The starting design was a nanobody modelled against a DUF968 domain-containing protein from Hyphomicrobiales, with all three CDRs resting on a largely helical surface.

Target: MGFAVNRPSTAFSLSPTDRKRPAKKDADYLKWLHELPCVVTGVRPVDPAHVSYADPRYGKRERGKSEKADDRWAVPLCRAEHDKQHSMDERAYWQSVGIDPLQVALAIYGVKGDNTMAEIIIRNARQKP

Starting nanobody: QVQLVESGGGLVQAGDSLRVSCAGSGFFGTLLILGWFRQAPGKEREFVASILPFVLTSYADSVRGRFTISRDNAESMMYLQMNSLKPEDTAVYYCAASRGYSRGTALEEKYDYWGQGTQVTVSS

Structure prediction before any mutation:
């Protein structure tokens, strides 16, 4: 019998891993991100782009290179920008576009399901404070 | 885990300006909504202002144009700049925060964390 005696994958939180806990999933959030414009360019369509680097301001620790961060730390990027991000260092990419993706993720995850508010947040993030 | 502490209150004259501050601890950057409420003696606590990331602000009609809310996630601070103060602004000012969003950021029940308050007194 599998460890999960009919429990979700989080039941394996009792199992040791290379890391202290598995990434938290939120498939509905990732699906919803496809309805939003790219945080960098404002165009559609987008894919979720997970941010993997640490930031103690958010209590976020770094994930390994082959592991995705919790789904809540994903932001919408169009294919062109997502490809560009993958072709270079992740921090360098976000610094080059002048956007804090963790602040964006915090805000849009906080308004999950509200497209109008999420689009306002994304537009304002591009204009920089 | 998150703690909020207000400071900067005091006694001022009508027409003066005053800035109150809210210092956060713990994972302050995870707080989506930050807000200010106030309570005058014998009255219910009322909404003053709220702020979401990227300068999305709301104000009570009685303070609009005179008060400005701001936040600094890097320093774990929120501020309320209060200009053109009136005696009716006399109150204990509370900072508040929530991790989650729902419409109605002026409603106390939307806020999970509260500070202890700082007294602002405006004399004639």
């Amino acid at each position: 019998m599998g460890f999960a005696v009919n429990r979700p994958s989080t039941a394996f939180s009792l199992s040791p891993t290379d890391r202290k806990r598995p990434a938290k999933k939120d498939a509905d959030y990732l699906k919803w991100l496809h309805e939003l414009p790219c945080v960098v360019t404002g165009v559609r369509p987008v894919d979720p782009a997970h941010v993997s680097y640490a930031d103690p301001r958010y209590g976020k620790r770094e994930r390994g290179k082959s592991e995705k961060a919790d789904d809540r730390w994903a932001v919408p990027l169009c294919r062109a920008e997502h490809d560009k991000q993958h072709s270079m260092d992740e921090r360098a990419y976000w610094q080059s576009v002048g956007i804090d993706p963790l602040q964006v993720a915090l805000a849009i995850y906080g308004v999950k399901g509200d497209n109008t508010m999420a689009e306002i947040i994304i537009r304002n993030a591009r204009q920089k404070p | 885990q998150v703690q909020l502490v207000e400071s900067g209150g005091g006694l001022v004259q009508a027409g003066d300006s005053l800035r109150v501050s809210c210092a956060g601890s713990g994972f302050f950057g995870t707080l989506l909504i930050l807000g200010w409420f106030r309570q005058a003696p014998g009255k219910e606590r009322e909404f003053v202002a709220s702020i979401l990331p990227f300068v999305l602000t709301s104000y009570a009609d009685s303070v609009r144009g005179r008060f400005t809310i701001s936040r600094d996630n890097a320093e774990s601070m929120m501020y309320l700049q209060m200009n053109s103060l009136k005696p009716e602004d006399t109150a204990v000012y509370y900072c508040a925060a929530s991790r989650g969003y729902s419409r109605g950021t002026a409603l106390e029940e939307k806020y999970d964390y509260w500070g202890q308050g700082t007294q602002v007194t405006v004399s004639s």

Structures and outcomes alike were computed rather than measured, with binding changes reflecting how a prediction model judged each interface. Numbering is sequential along each chain and follows no antibody scheme.

In CDR1, F27 and T30 lay against target G59 and Y58, G29 made a backbone hydrogen bond with target R57, and L32 covered target A107 and G110. In CDR2, P53 met target Q103 and A107, and L56 met target I120. Between them, F54 sat among target Q103, V104, I121, N124 and A125, its backbone hydrogen-bonded to N124. In CDR3, Y101 leaned on target V111 and M117 and bonded to the backbone of G110, while binder R103 formed a salt bridge with target D114.

Each mutant was made from the best design so far, called the parent sequence.

## Mutant 1

F54T with Y101W was predicted to be damaging. The nanobody could not be placed reliably, so its new contacts were unknown. Threonine probably filled less of the phenylalanine's site, though the bulkier tryptophan could also have been responsible.

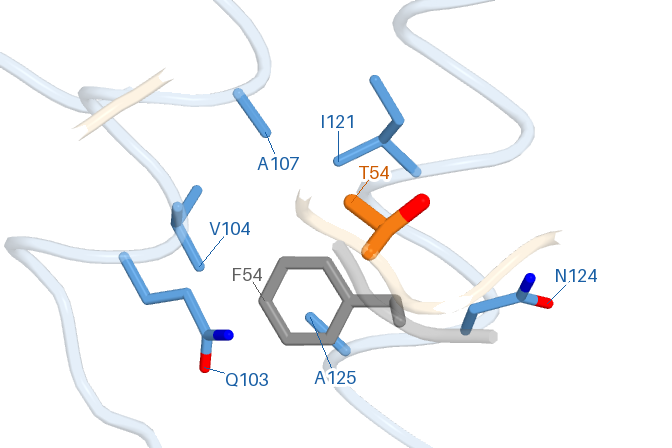
F54T overlaid on the parent pose, with the old side chain gray, the new one orange, and target residues including Q103, I121 and N124 blue. In every panel, a dashed line is a polar contact in that particular model; only those that persist from model to model count as bonds in the text.

## Mutant 2

Combining F27V, L31Y and F54K was also predicted to be damaging, and no dependable pose emerged. Binder L31 had only grazed target L106, whereas F54 had been well surrounded. Putting a charge in that largely nonpolar site was one plausible cost.

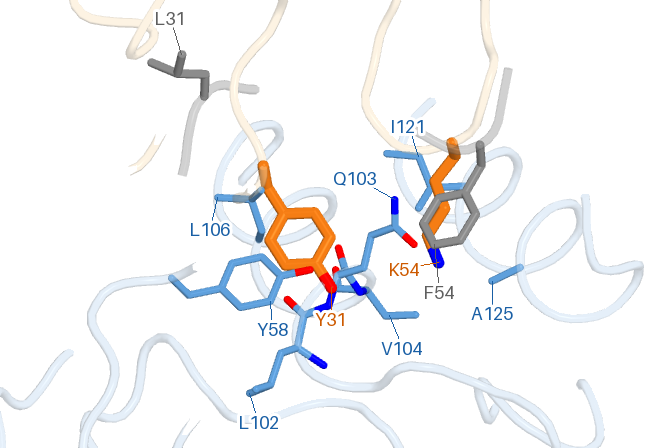
F54K and L31Y overlaid on the parent pose near target Y58, L106 and I121.

## Mutant 3

The substitutions F27V, T30R and L56F were together predicted to be damaging. The original side chains had touched target G59, Y58 and I120, respectively. With the mutant's placement uncertain, the contacts offered no explanation.

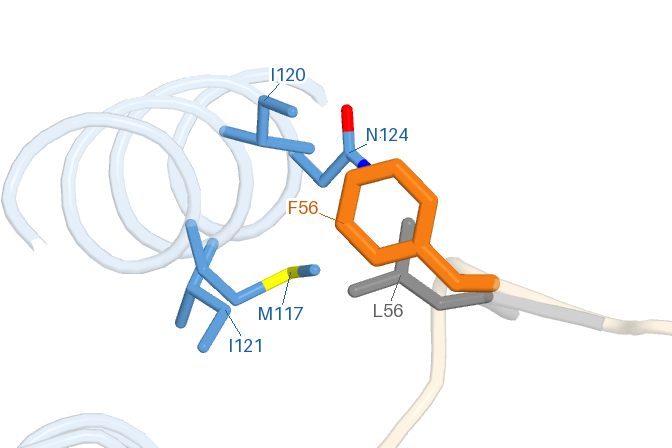
L56F superimposed on the parent pose beside target M117, I120 and I121.

## Mutant 4

Pairing G29F with Y101N was predicted to be damaging and left the pose unresolved. Both original residues had made backbone hydrogen bonds to the target. Phenylalanine may have obstructed the close approach glycine allowed, while asparagine offered less surface to target V111 and M117.

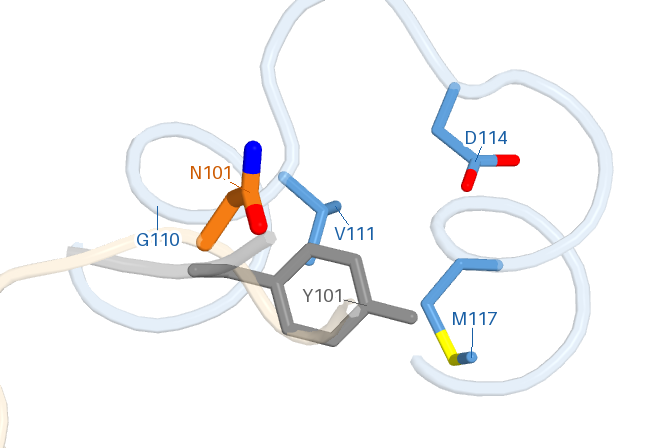
Y101N overlaid on the parent pose near target G110, V111 and M117.

## Mutant 5

F54R plus R103V was predicted to be damaging, again without a trustworthy pose. One substitution put a charge where an aromatic ring had packed, and the other removed the charge paired with target D114. Their effects could not be separated.

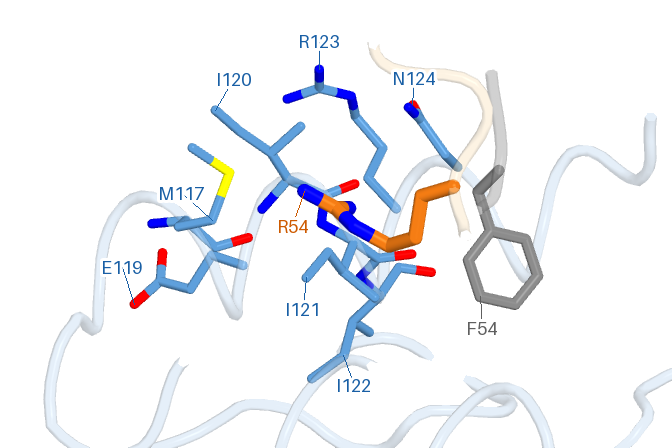
F54R superimposed on the parent pose with target I120, I121 and N124.

## Mutant 6

L56F, S58K and G100K were jointly predicted to be advantageous and entered the parent sequence. Their own contacts hardly explained it: binder position 56 lost its hold on target I120, K58 had no consistent partner, and K100 merely brushed target G110.

The nanobody shifted, however, bringing its V55 onto target M117 and I120 and its F54 onto target A107. This nonpolar packing may have outweighed the loss of binder P53's packing and R103's salt bridge.

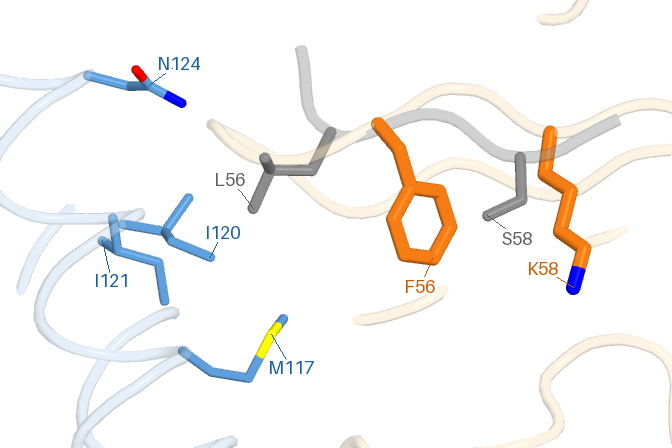
L56F and S58K with target M117, I120, I121 and N124.

## Mutant 7

Against the new parent sequence, L32I with F54Y was predicted to be damaging. The pose moved, yet both positions kept their partners, and I32 added target L106. The contacts did not account for the decline.

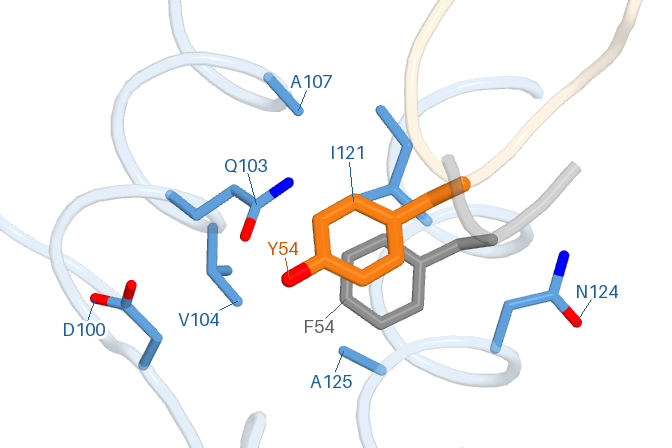
F54Y among target Q103, V104, I121 and N124.

## Mutant 8

F27V, T30R and R103K were predicted to be advantageous as a set and were carried forward. Binder T30 had by now only skimmed target Y58 and L106. Arginine packed against both and hydrogen-bonded to the backbone of target Y58 and G59, despite the nearby positive charge of target R72. Binder V27 made lighter contact than F27 had, and position 103 remained unengaged.

Arginine's reach and hydrogen-bond donors were the likeliest benefit, although no mutant isolated them. F27V and T30R had also appeared in mutant 3, so their value apparently depended on the surrounding sequence.

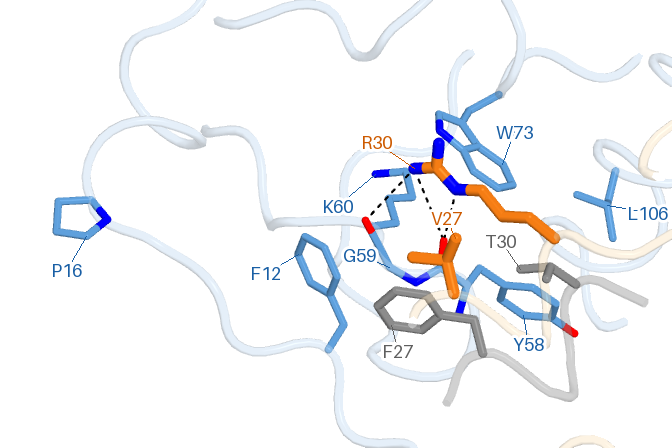
T30R and F27V near target Y58, G59, W73 and L106.

## Mutant 9

The combination of G29A, L31M and F54P was predicted to be damaging. Alanine touched target R57 and Y58 but lacked glycine's backbone hydrogen bond, while methionine, like leucine, scarcely reached target L106. Proline retained only target N124 and A125 as partners and lost the hydrogen bond to N124.

As the pose moved, some packing formed elsewhere, but binder V55 left target M117 and I120, and binder Y101 lost its backbone bond. The cost was probably spread across several loops.

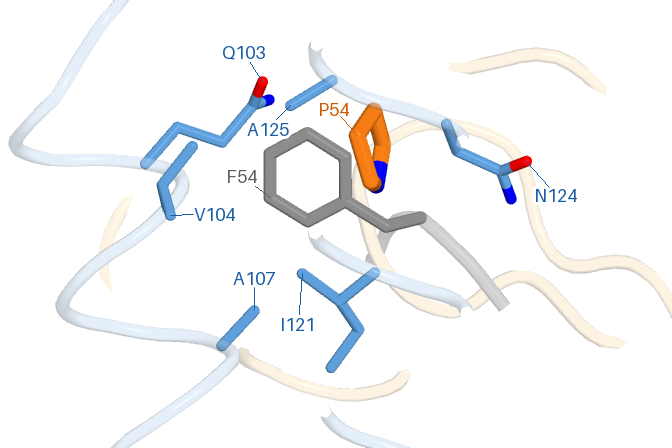
F54P with target Q103, I121, N124 and A125.

## Mutant 10

Introducing F28I, R30D and F54I was predicted to be damaging. Binder position 28 lost a faint contact with target R57. Aspartate formed a salt bridge with target R72 but gave up arginine's packing and hydrogen bonds, and isoleucine covered less of the target than phenylalanine had. Binder G29's backbone bond also disappeared as the pose shifted. Pairing opposite charges seemingly could not repay these losses.

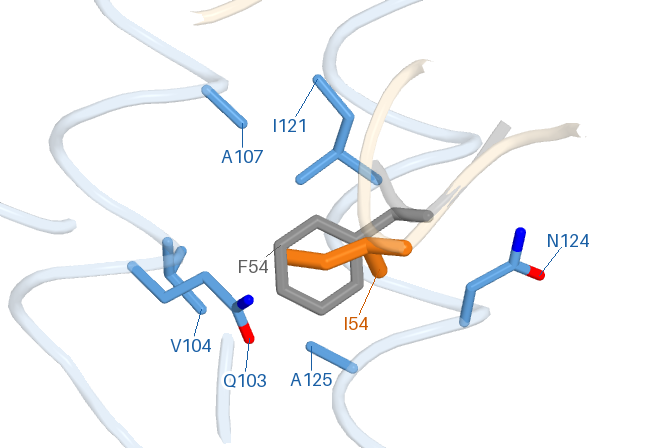
F54I beside target Q103, V104, I121 and N124.

## Mutant 11

R30M with V55M was predicted to be strongly damaging. M30 lay against target Y58 and W73 but could not donate arginine's hydrogen bonds. V55 had nestled among target M117, I120 and I121, whereas M55 found no lasting contact. The nanobody moved, and its Y101 lost the bond to target G110. Hydrophobicity alone appeared insufficient to preserve the fit.

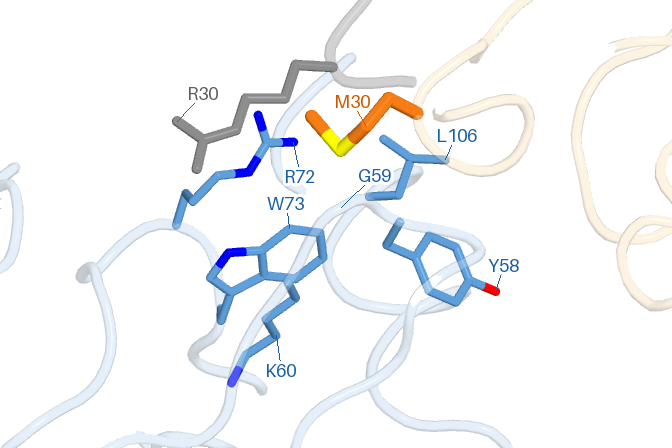
R30M near target Y58, G59, R72 and W73.

## Mutant 12

Together, F54Y, V55I and R99S were predicted to be severely damaging. In a shifted pose, tyrosine gained a hydrogen bond to target Q103 and contact with K128 but left A107. Isoleucine lost target I120, and serine lost arginine's light touch on target G110. These modest changes did not readily explain so large a drop, although both mutants carrying F54Y had fared worse than their parents.

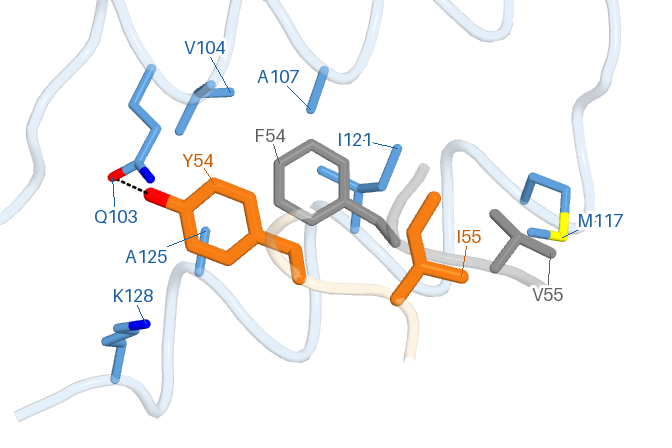
F54Y and V55I with target Q103, M117, I121 and K128.

## Mutant 13

L32R plus Y101S was predicted to be highly damaging, and no reliable complex formed in the model. Leucine had rested on target A107 and G110, a surface with no countercharge for arginine. Serine removed the ring that had covered target V111 and M117. Either change could have unseated the nanobody.

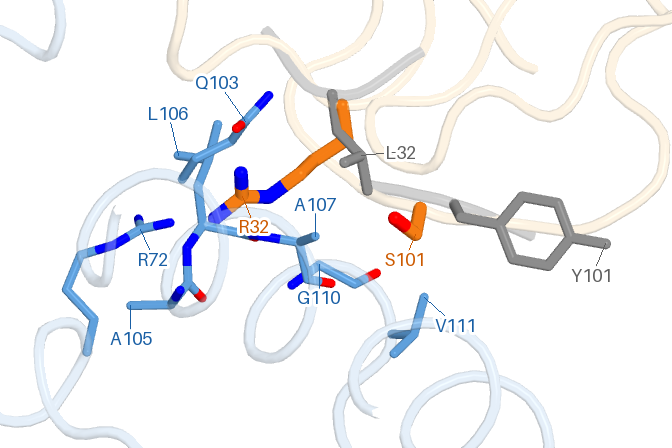
Y101S and L32R overlaid on the parent pose near target A107, G110 and V111.

## Mutant 14

The mutant carrying G26R, L32I and Y101P was likewise predicted to be very damaging, with its placement uncertain. Binder G26 had made no regular contact, and L32I had been compatible with a defined pose in mutant 7. Suspicion therefore fell on proline, which lacks both tyrosine's aromatic ring and a backbone NH, though it was not tested alone.

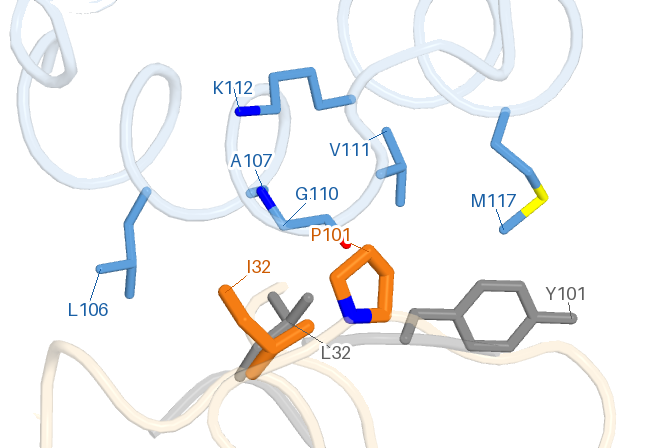
Y101P and L32I superimposed on the parent pose beside target G110, V111 and M117.

## Mutant 15

L52I with P53L was predicted to be strongly advantageous, and both joined the parent sequence. Binder position 52 gave up a marginal contact with target M117. Proline had hardly reached target Q103, but L53 settled against target A107 and V111.

The pose adjusted: binder V27 met target Y58, and binder L32 and F54 both reached target L106, with L32 leaving target A107 and G110 and F54 leaving target V104. Leucine plausibly covered the nonpolar helix face better, and removing proline may have let the loop adapt, but the gain belonged to the pair.

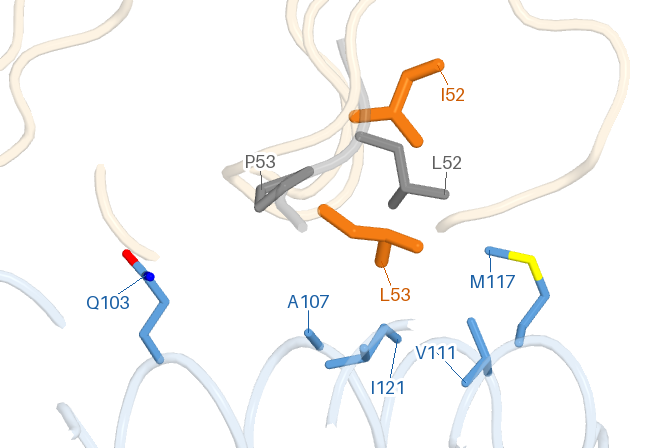
P53L and L52I with target Q103, A107, V111 and M117.

## Mutant 16

R30E, F56T and Y101D were predicted to be severely damaging and yielded no credible pose. In the parent sequence, R30 had bonded to target Y58's backbone, F56 had come to rest on target I120 and I121, and Y101 had covered target V111. Losing arginine's donors and both rings probably outweighed any attraction between glutamate and target R72.

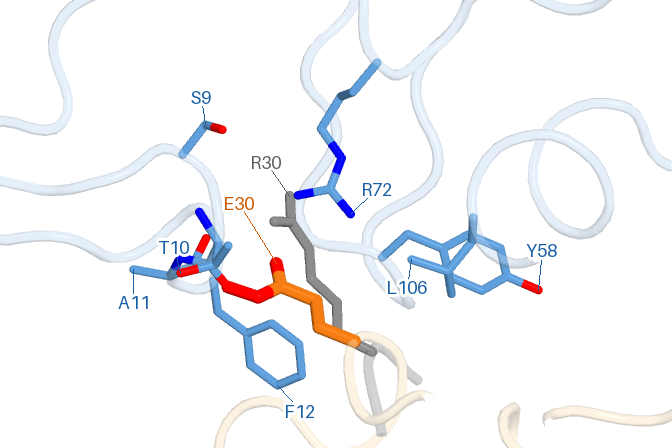
R30E overlaid on the parent pose near target Y58, R72 and L106.

## The resulting design

The best design was mutant 15: QVQLVESGGGLVQAGDSLRVSCAGSGVFGRLLILGWFRQAPGKEREFVASIILFVFTKYADSVRGRFTISRDNAESMMYLQMNSLKPEDTAVYYCAASRKYSKGTALEEKYDYWGQGTQVTVSS

It carried F27V, T30R, L52I, P53L, L56F, S58K, G100K and R103K. Its interface was modelled with confidence, and its predicted binding was far better than the starting design's.

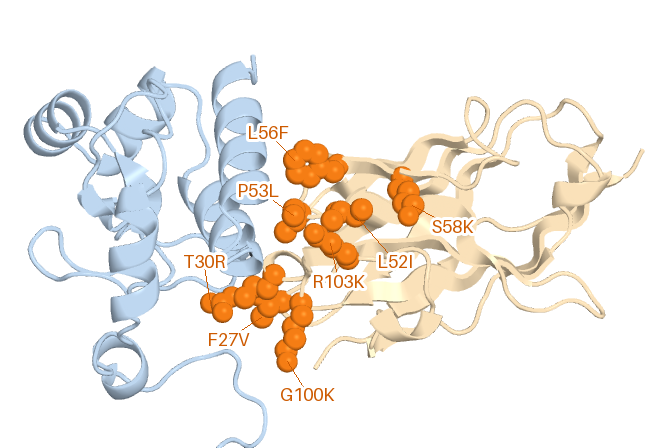
The whole final complex, with the target pale blue, the binder pale orange, and side chains that differ from the start as orange spheres.

## What the target wanted

The predictions favored a hydrophobic CDR2 spread over the target's helices: leucine at 53 against target A107 and V111, phenylalanine at 54 against target Q103, L106 and A107, a compact valine at 55 by target N124, and phenylalanine at 56 over target I120 and I121. Binder L32 and the aromatic Y101 extended this surface onto target L106 and V111. In CDR1, they favored glycine at 29 for its backbone bond to target R57, and a long hydrogen-bond donor, arginine, at 30, which joined binder V27 on target Y58.

They disfavored mutants that put charge at binder position 32 or 54, made position 30 acidic, enlarged V55, or replaced G29, F54 or Y101, even conservatively. Because substitutions always came in groups, these preferences remain inferences. Overall, predicted binding followed well-fitted nonpolar packing and hydrogen bonds to the target's backbone more closely than it followed salt bridges.